User: What surface does this minibinder cover on its target, the toxin CcdB from Rhodospirillales?

Target: MAQFDVHRNRGATRSGTPYLVVVQSQRFDASKRRVVVPLLAADAVQTAEPSLTPTFVVERRDVLLNPLQLASVPAEQLGERVCSLADDSDRIVAAIDLLISRAWG

Starting binder: SLELRAMMALIFFEFQEMLGEAESKKEFRALLAERPGFIERAKEIKEEVEADPDISEEIKENMRSFYRELLSLAS

In silico complex, binder last:
């Protein structure tokens, strides 16, 4: 499971969250858990901040990256690898940077 | 690196959950005690973020502020 790989979601939320994108690098690949960001079905979600939740195309579907649901999940929750978003990695990094650059206090 | 950014996000989420739940500093310390190694993980992430040349100074300062507040509430 490589960084920026998109996998099918095998978890209970798969109908609303069809995919997960891996954000963990290869150096942590021995873990039984993966850090992922959900890719939501874009037509089912309203967003207030498009720069925080950018849209991508996966398997000819519009999907929305939601960094607010970034999570560590069991590797078993990752199904088939369907593509890579590595060519769009700058947009993924920018969304996460926006999230973590905000004051939390 | 992207995984460092993700790790920052995860510890920020966990900290905010504790802050939202705790009604006192004493209760915050009790919640923190249920998460062994949280402070150590935060320190490690802070040190790696400080050393990463691809992470902006704004994000590094946000991490420093987070860590200072964490230690203050834990003391």
């Amino acid at each position: 499971m490589a960084q920026f790989d998109v996998h099918r979601n095998r978890g209970a939320t798969r109908s609303g969250t069809p995919y997960l994108v891996v954000v963990q690098s290869q150096r942590f690949d021995a873990s039984k858990r993966r850090v992922v960001v959900p890719l939501l079905a874009a037509d089912a979600v309203q967003t207030a901040e498009p720069s925080l939740t950018p849209t991508f195309v996966v398997e000819r579907r519009d999907v929305l990256l939601n960094p607010l649901q970034l999570a560590s999940v069991p590797a078993e929750q990752l199904g088939e690898r369907v593509c890579s978003l590595a060519d769009d990695s700058d947009r993924i990094v920018a969304a996460i940077d926006l999230l973590i650059s905000r004051a939390w206090g | 690196s992207l995984e460092l950014r993700a790790m920052m996000a995860l510890i920020f989420f966990e900290f905010q959950e504790m802050l939202g739940e705790a009604e006192s500093k004493k209760e915050f310390r009790a919640l923190l005690a249920e998460r062994p190694g949280f402070i150590e993980r935060a320190k490690e992430i802070k040190e790696e973020v400080e050393a990463d040349p691809d992470i902006s100074e704004e994000i590094k300062e946000n991490m420093r502020s987070f860590y200072r507040e964490l230690l203050s509430l834990a003391s």

Advisor: It covers a largely hydrophobic patch formed by strands, loops, and the target's last helix and tail. All structures and binding effects here come from computation and are not experimental observations.

Helix 1 of the 75-residue binder lies across target Val35, Leu70, Leu99 and Ile100, with binder Arg5 forming a salt bridge to target Asp97. Helix 4 joins it around target Ile100 and Trp104. Each round makes substitutions in the best binder so far, the parent, and is judged against it.

User: How does round 1 go, with Ala6 to Phe and Glu48 to Asn?

Advisor: Ala6 rests against target Leu70, while Glu48, in helix 3, has no lasting target contact. The variant is expected to be a much weaker binder. It has no reliable bound arrangement. A phenyl ring may be too large for position 6, though the two substitutions are not tested separately.

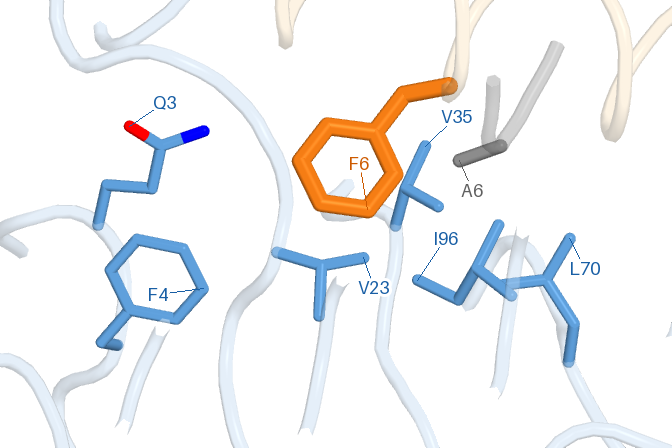
Ala6 to Phe near target Val23, Val35 and Leu70, with the old side chain gray, the new one orange and target residues blue. Dashes in these pictures mark polar contacts in a single prediction; the text follows the consensus of the predictions, so the two can differ.

User: What about Ala6 to Val, Phe13 to Leu and Glu69 to Arg?

Advisor: Ala6 touches target Leu70, Phe13 meets target Leu68 and Leu99, and Glu69 lies against target Trp104. A stronger binder is expected, and it becomes the parent. Val6 reaches target Val23 and Val35, Leu13 keeps both partners, and Arg69 only grazes the tail. Modest aliphatic side chains may fit this patch well, but no single substitution can take the credit.

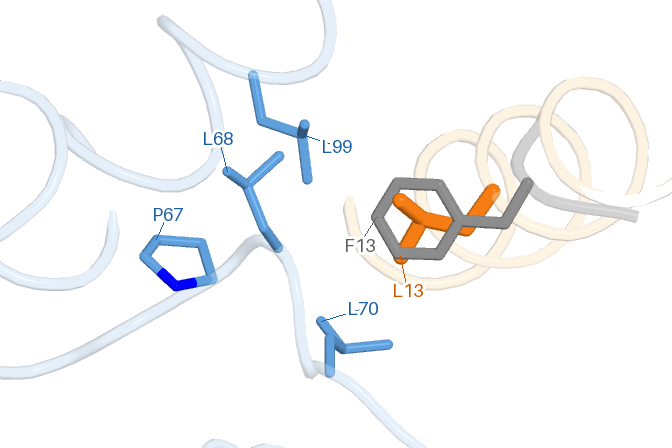
Phe13 to Leu beside target Leu68, Leu70 and Leu99.

User: Round 3 changes Arg5 to Val, Phe12 to Trp and Asn62 to Trp. What happens?

Advisor: Arg5 pairs with target Asp97, Phe12 covers target Ile100 and Trp104, and Asn62 hydrogen-bonds to the target backbone at Ile100 and Arg102. Predicted binding is far weaker, with no dependable placement. Removing two polar anchors while adding bulky rings is a plausible cause.

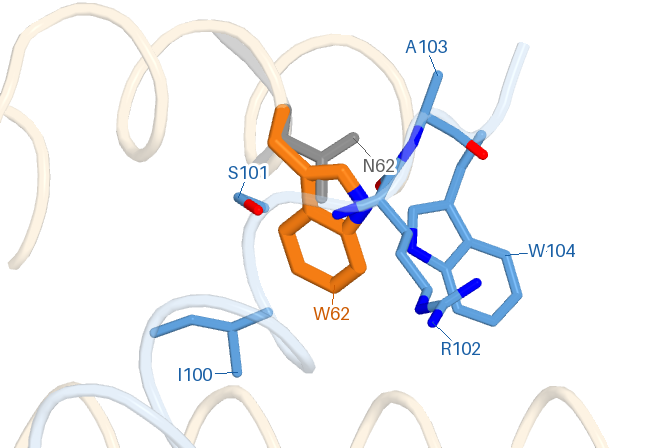
Asn62 to Trp, overlaid on the parent's pose, near target Ile100 through Trp104.

User: And Glu58 to Arg with Asn62 to Gln?

Advisor: In helix 4, Glu58 brushes target Ser101 and Asn62 makes those backbone bonds. This pair is expected to give a much weaker binder. Arg58 finds no steady partner, and Gln62 bonds to the backbone of target Trp104 instead. The longer amide may overshoot the site that asparagine fits.

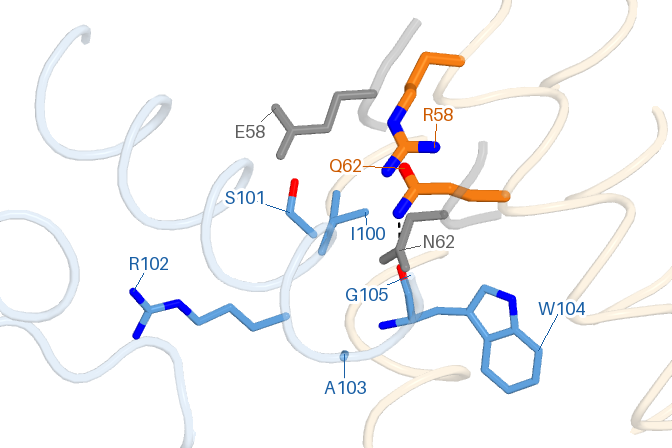
Asn62 to Gln and Glu58 to Arg along target Ile100 through Gly105.

User: What comes of Met7 to Gln and Gln16 to Glu?

Advisor: In helix 1, Met7 touches target Arg27 and Gln16 touches target Trp104. Expected binding is about the same, so the parent stays. Gln7 hydrogen-bonds to target Gln24, and Glu16 adds a salt bridge to target Arg102. These gains may be offset by lost packing on target Asp97, or by the cost of taking polar groups out of water.

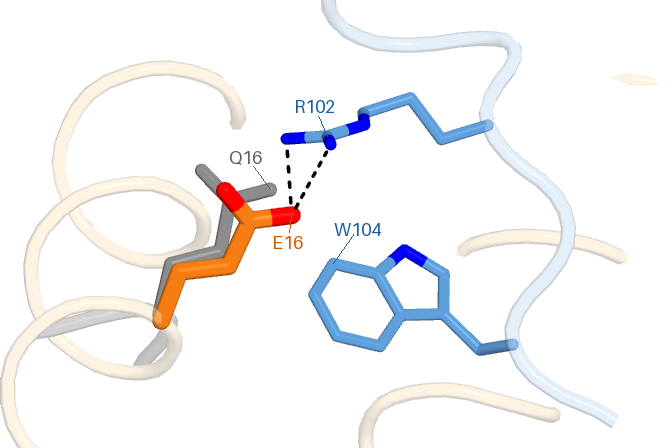
Gln16 to Glu with target Arg102 and Trp104.

User: Round 6 brings Glu3 to Trp, Leu13 to Ile and Phe66 to Met. How does it fare?

Advisor: Glu3 lies against target Ser25 and Arg27, and Leu13 against target Leu68 and Leu99; Phe66 has no consistent contact in this parent. A far weaker binder is expected. No trustworthy pose emerges, so crowding by tryptophan at a polar edge, or a poor fit of isoleucine, is only a guess.

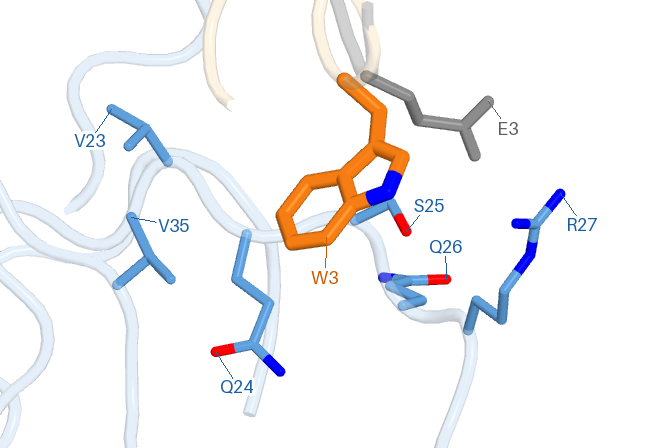
Glu3 to Trp near target Gln24, Ser25 and Arg27.

User: What if Gln16 to Glu comes with Arg69 to Phe?

Advisor: Gln16 rests on target Trp104, while Arg69 skims target Trp104 and Gly105. The result is expected to be a stronger binder, and both substitutions carry forward. Glu16 forms a salt bridge with target Arg102, and Phe69 settles against both tail residues. Since Glu16 brings no net gain in round 5, the aromatic packing seems the likelier contributor, although it is never tested alone.

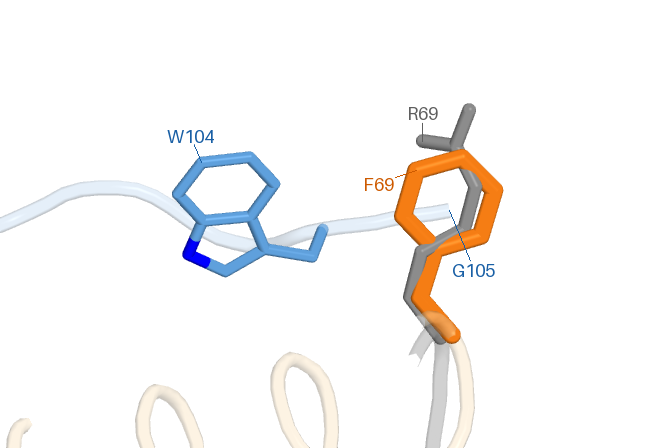
Arg69 to Phe beside target Trp104 and Gly105.

User: How about Ile11 to Ala, Ile59 to Pro and Phe66 to Ile?

Advisor: Ile11 has no regular target partner, Ile59 touches target Ile100, and Phe66 now meets target Trp104. This variant is expected to bind more weakly. Pro59 and Ile66 keep those contacts, but binder Ser65 loses its hydrogen bond to the backbone of target Trp104. Proline, lacking a backbone amide hydrogen, may disturb helix 4.

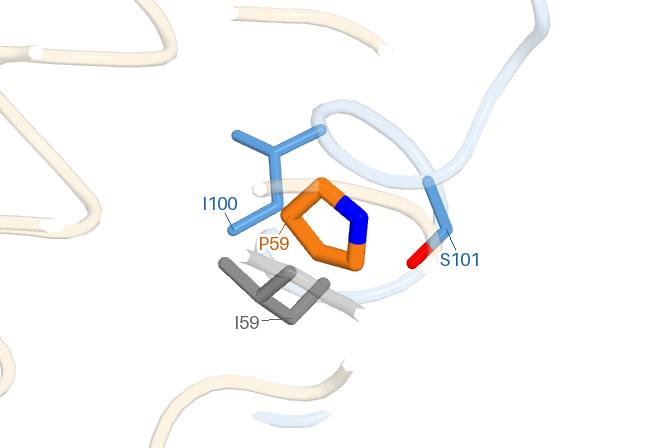
Ile59 to Pro near target Ile100 and Ser101.

User: Round 9 has Glu44 to Arg, Met63 to Phe and Phe66 to Ile. What is predicted?

Advisor: Of these, only Phe66 steadily touches the target, at Trp104. The prediction is a much weaker binder. Ile66 keeps that contact, and Arg44 and Phe63 make none. The contacts do not clearly explain the drop; perhaps Phe63 strains the binder's own packing.

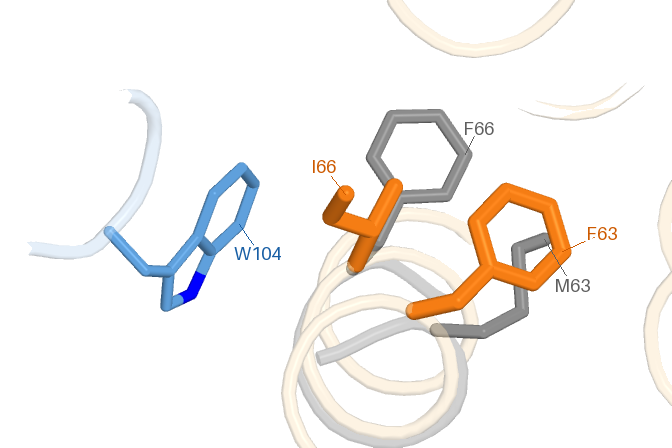
Phe66 to Ile and Met63 to Phe with target Trp104.

User: And Phe12 to Tyr, Asn62 to Ile and Phe69 to Tyr?

Advisor: Phe12 contacts target Ile100 and Trp104, Asn62 bonds to the target backbone, and Phe69 covers target Trp104 and Gly105. Binding is expected to be far weaker, and the binder's placement is uncertain. Isoleucine's side chain cannot replace asparagine's hydrogen bonds, and the added hydroxyls may suit these nonpolar contacts poorly.

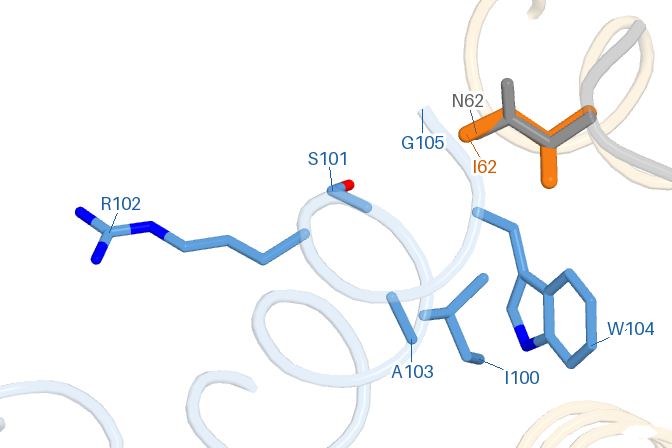
Asn62 to Ile beside target Ile100 through Gly105.

User: What do Leu10 to Phe, Phe12 to Tyr and Glu16 to Asp do?

Advisor: Leu10 sits on target Val35, Leu70 and Ala71, Phe12 on target Ile100 and Trp104, and Glu16 pairs with target Arg102. Together the substitutions are expected to make a much weaker binder. Those contacts all survive, and Phe10 adds target Ser72, but binder Asn62 and Ser65 lose their bonds to the target backbone at Ile100 and Trp104. Extra bulk on helix 1 may shift how helix 4 sits.

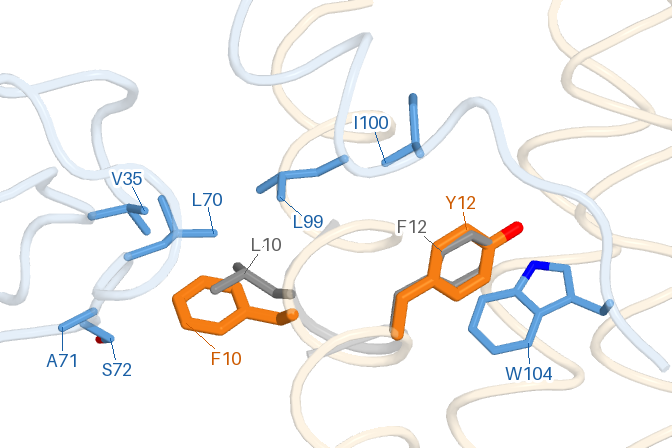
Leu10 to Phe and Phe12 to Tyr among target Val35, Leu70, Ile100 and Trp104.

User: Round 12 takes Arg5 to Asn, Met8 to Leu and Leu10 to Ile. With what result?

Advisor: Arg5 pairs with target Asp97 and, like Met8, touches target Ile100; Leu10 occupies the patch around target Leu70. Much weaker binding is expected, without a convincing bound arrangement. Losing the salt bridge may matter, since asparagine is short and uncharged, but either other substitution could contribute.

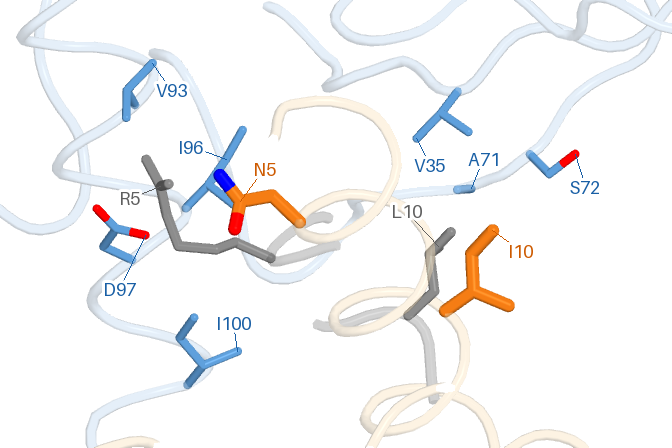
Arg5 to Asn and Leu10 to Ile, overlaid on the parent's pose, near target Val35, Ala71 and Asp97.

User: What about Arg5 to Tyr, Ala9 to Val and Ser65 to Asp?

Advisor: Arg5 holds its salt bridge, Ala9 touches target Leu99, and Ser65 bonds to the backbone of target Trp104. This is expected to be a far weaker binder. Its pose is unresolved. Tyrosine cannot supply the positive charge, and valine and aspartate may fit badly where small residues approach the target.

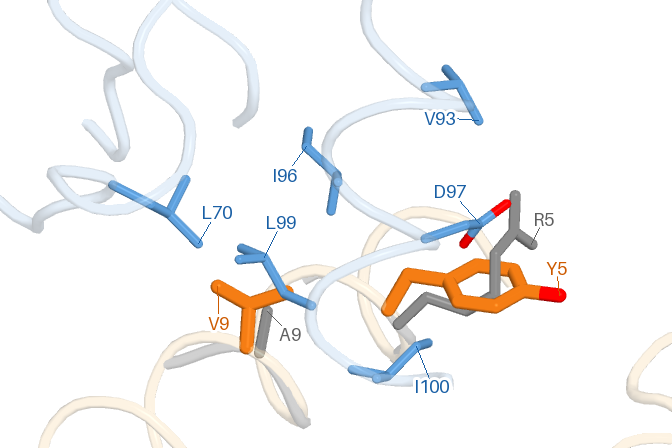
Arg5 to Tyr and Ala9 to Val, overlaid on the parent's pose, near target Leu70, Asp97 and Leu99.

User: How do Leu2 to Ile and Leu10 to Ile compare with the parent?

Advisor: Leu2 touches target Val93, and Leu10 spans target Val35, Leu70 and Ala71. The expectation is a much weaker binder. Ile2 keeps its partner, but Ile10 retains only target Leu70. Isoleucine has leucine's size but branches nearer the backbone, which may spoil the fit of helix 1.

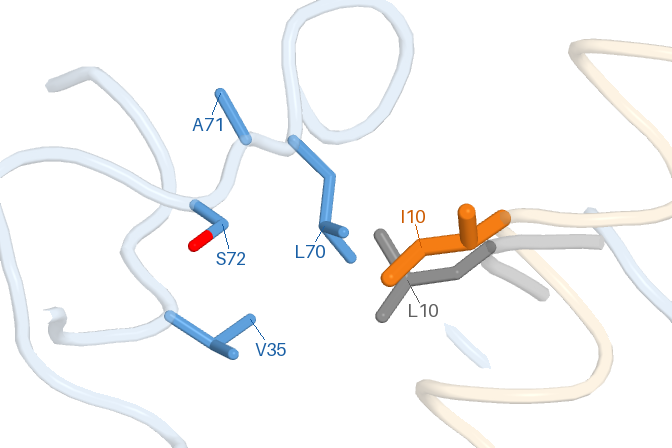
Leu10 to Ile with target Val35, Leu70, Ala71 and Ser72.

User: Round 15 changes Arg41 to Gly, Asp52 to Ala and Phe66 to Ile. What follows?

Advisor: Arg41 in helix 3 and Asp52 in a loop make no sustained target contact, while Phe66 leans on target Trp104. The variant is expected to be a stronger binder and becomes the parent. Ile66 keeps that contact, Gly41 and Ala52 make none, and binder Leu2 moves from target Val93 to target Gln3, Phe4 and Val23. These contacts leave the gain unexplained, especially as Ile66 also appears in two variants predicted to be weaker.

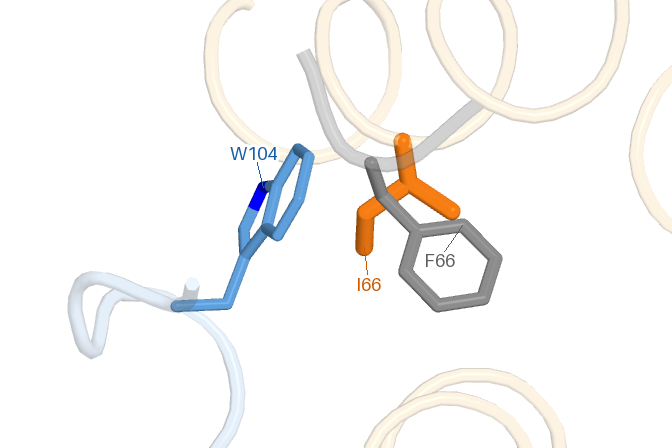
Phe66 to Ile beside target Trp104.

User: And Leu2 to Val, Glu3 to Tyr and Met8 to Arg?

Advisor: Leu2 meets target Gln3, Phe4 and Val23, Glu3 grazes target Ser25 and Arg27, and Met8 rests on target Ile100. Expected binding is far weaker, with no well-defined pose. Valine may lack leucine's reach, and arginine may put an unfavorable charge against a hydrophobic surface.

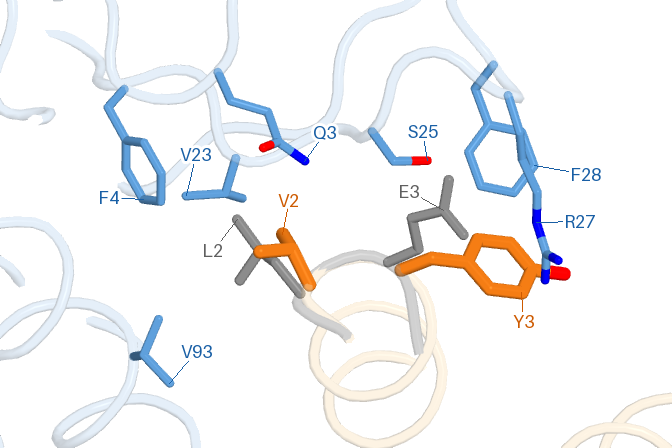
Leu2 to Val and Glu3 to Tyr, overlaid on the parent's pose, near target Phe4, Val23 and Arg27.

User: What happens with Phe12 to Ile, Leu13 to Met and Ser65 to Gly?

Advisor: In this parent, Phe12 touches target Leu99 and Arg102, Leu13 nestles among target Leu68, Leu70 and Leu99, and Ser65 hydrogen-bonds to target Trp104. A much weaker binder is expected. Ile12 meets target Ile100 instead, Met13 only brushes target Pro67, Leu68 and Leu70, and Gly65 loses steady contact. Looser packing and the missing hydrogen bond probably combine.

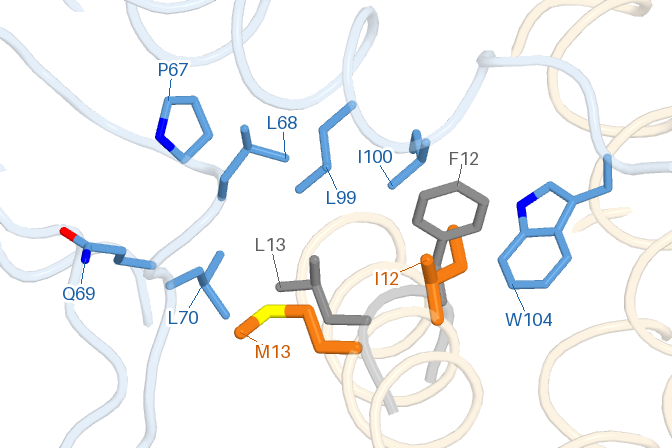
Leu13 to Met and Phe12 to Ile near target Leu68, Leu70, Leu99 and Ile100.

User: Which design is best overall, and what does this target want from a binder?

Advisor: The round 15 design is best, and is expected to be a much stronger binder than the start. It carries Ala6 to Val, Phe13 to Leu, Gln16 to Glu, Arg41 to Gly, Asp52 to Ala, Phe66 to Ile and Glu69 to Phe, by way of Arg.

Final binder: SLELRVMMALIFLEFEEMLGEAESKKEFRALLAERPGFIEGAKEIKEEVEAAPDISEEIKENMRSIYRFLLSLAS

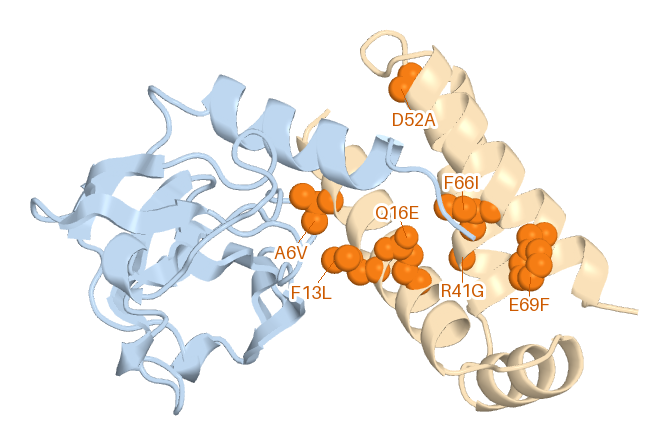
The final complex, with the target pale blue, the binder pale orange and side chains that differ from the start as orange spheres.

Because substitutions come in groups, preferences at single positions are inferences. On binder helix 1, the predictions favor closely fitted nonpolar side chains: Leu2 and Val6 by target Val23, Ala9, Leu10 and Leu13 around target Leu70, and Met8 and Phe12 at target Ile100 and Leu99. On helix 4, they favor Ile59 against target Ile100 and hydrophobic cover for target Trp104 from Phe69, with Ile or Phe at 66.

The favored polar anchors are binder Arg5, whose positive charge meets target Asp97, Asn62, whose short amide reaches the target backbone, and Ser65, which bonds to target Trp104. The predictions disfavor variants that replace these anchors, put large rings at binder positions 3, 6 or 10, swap the interface leucines for isoleucine or valine, or introduce proline at position 59.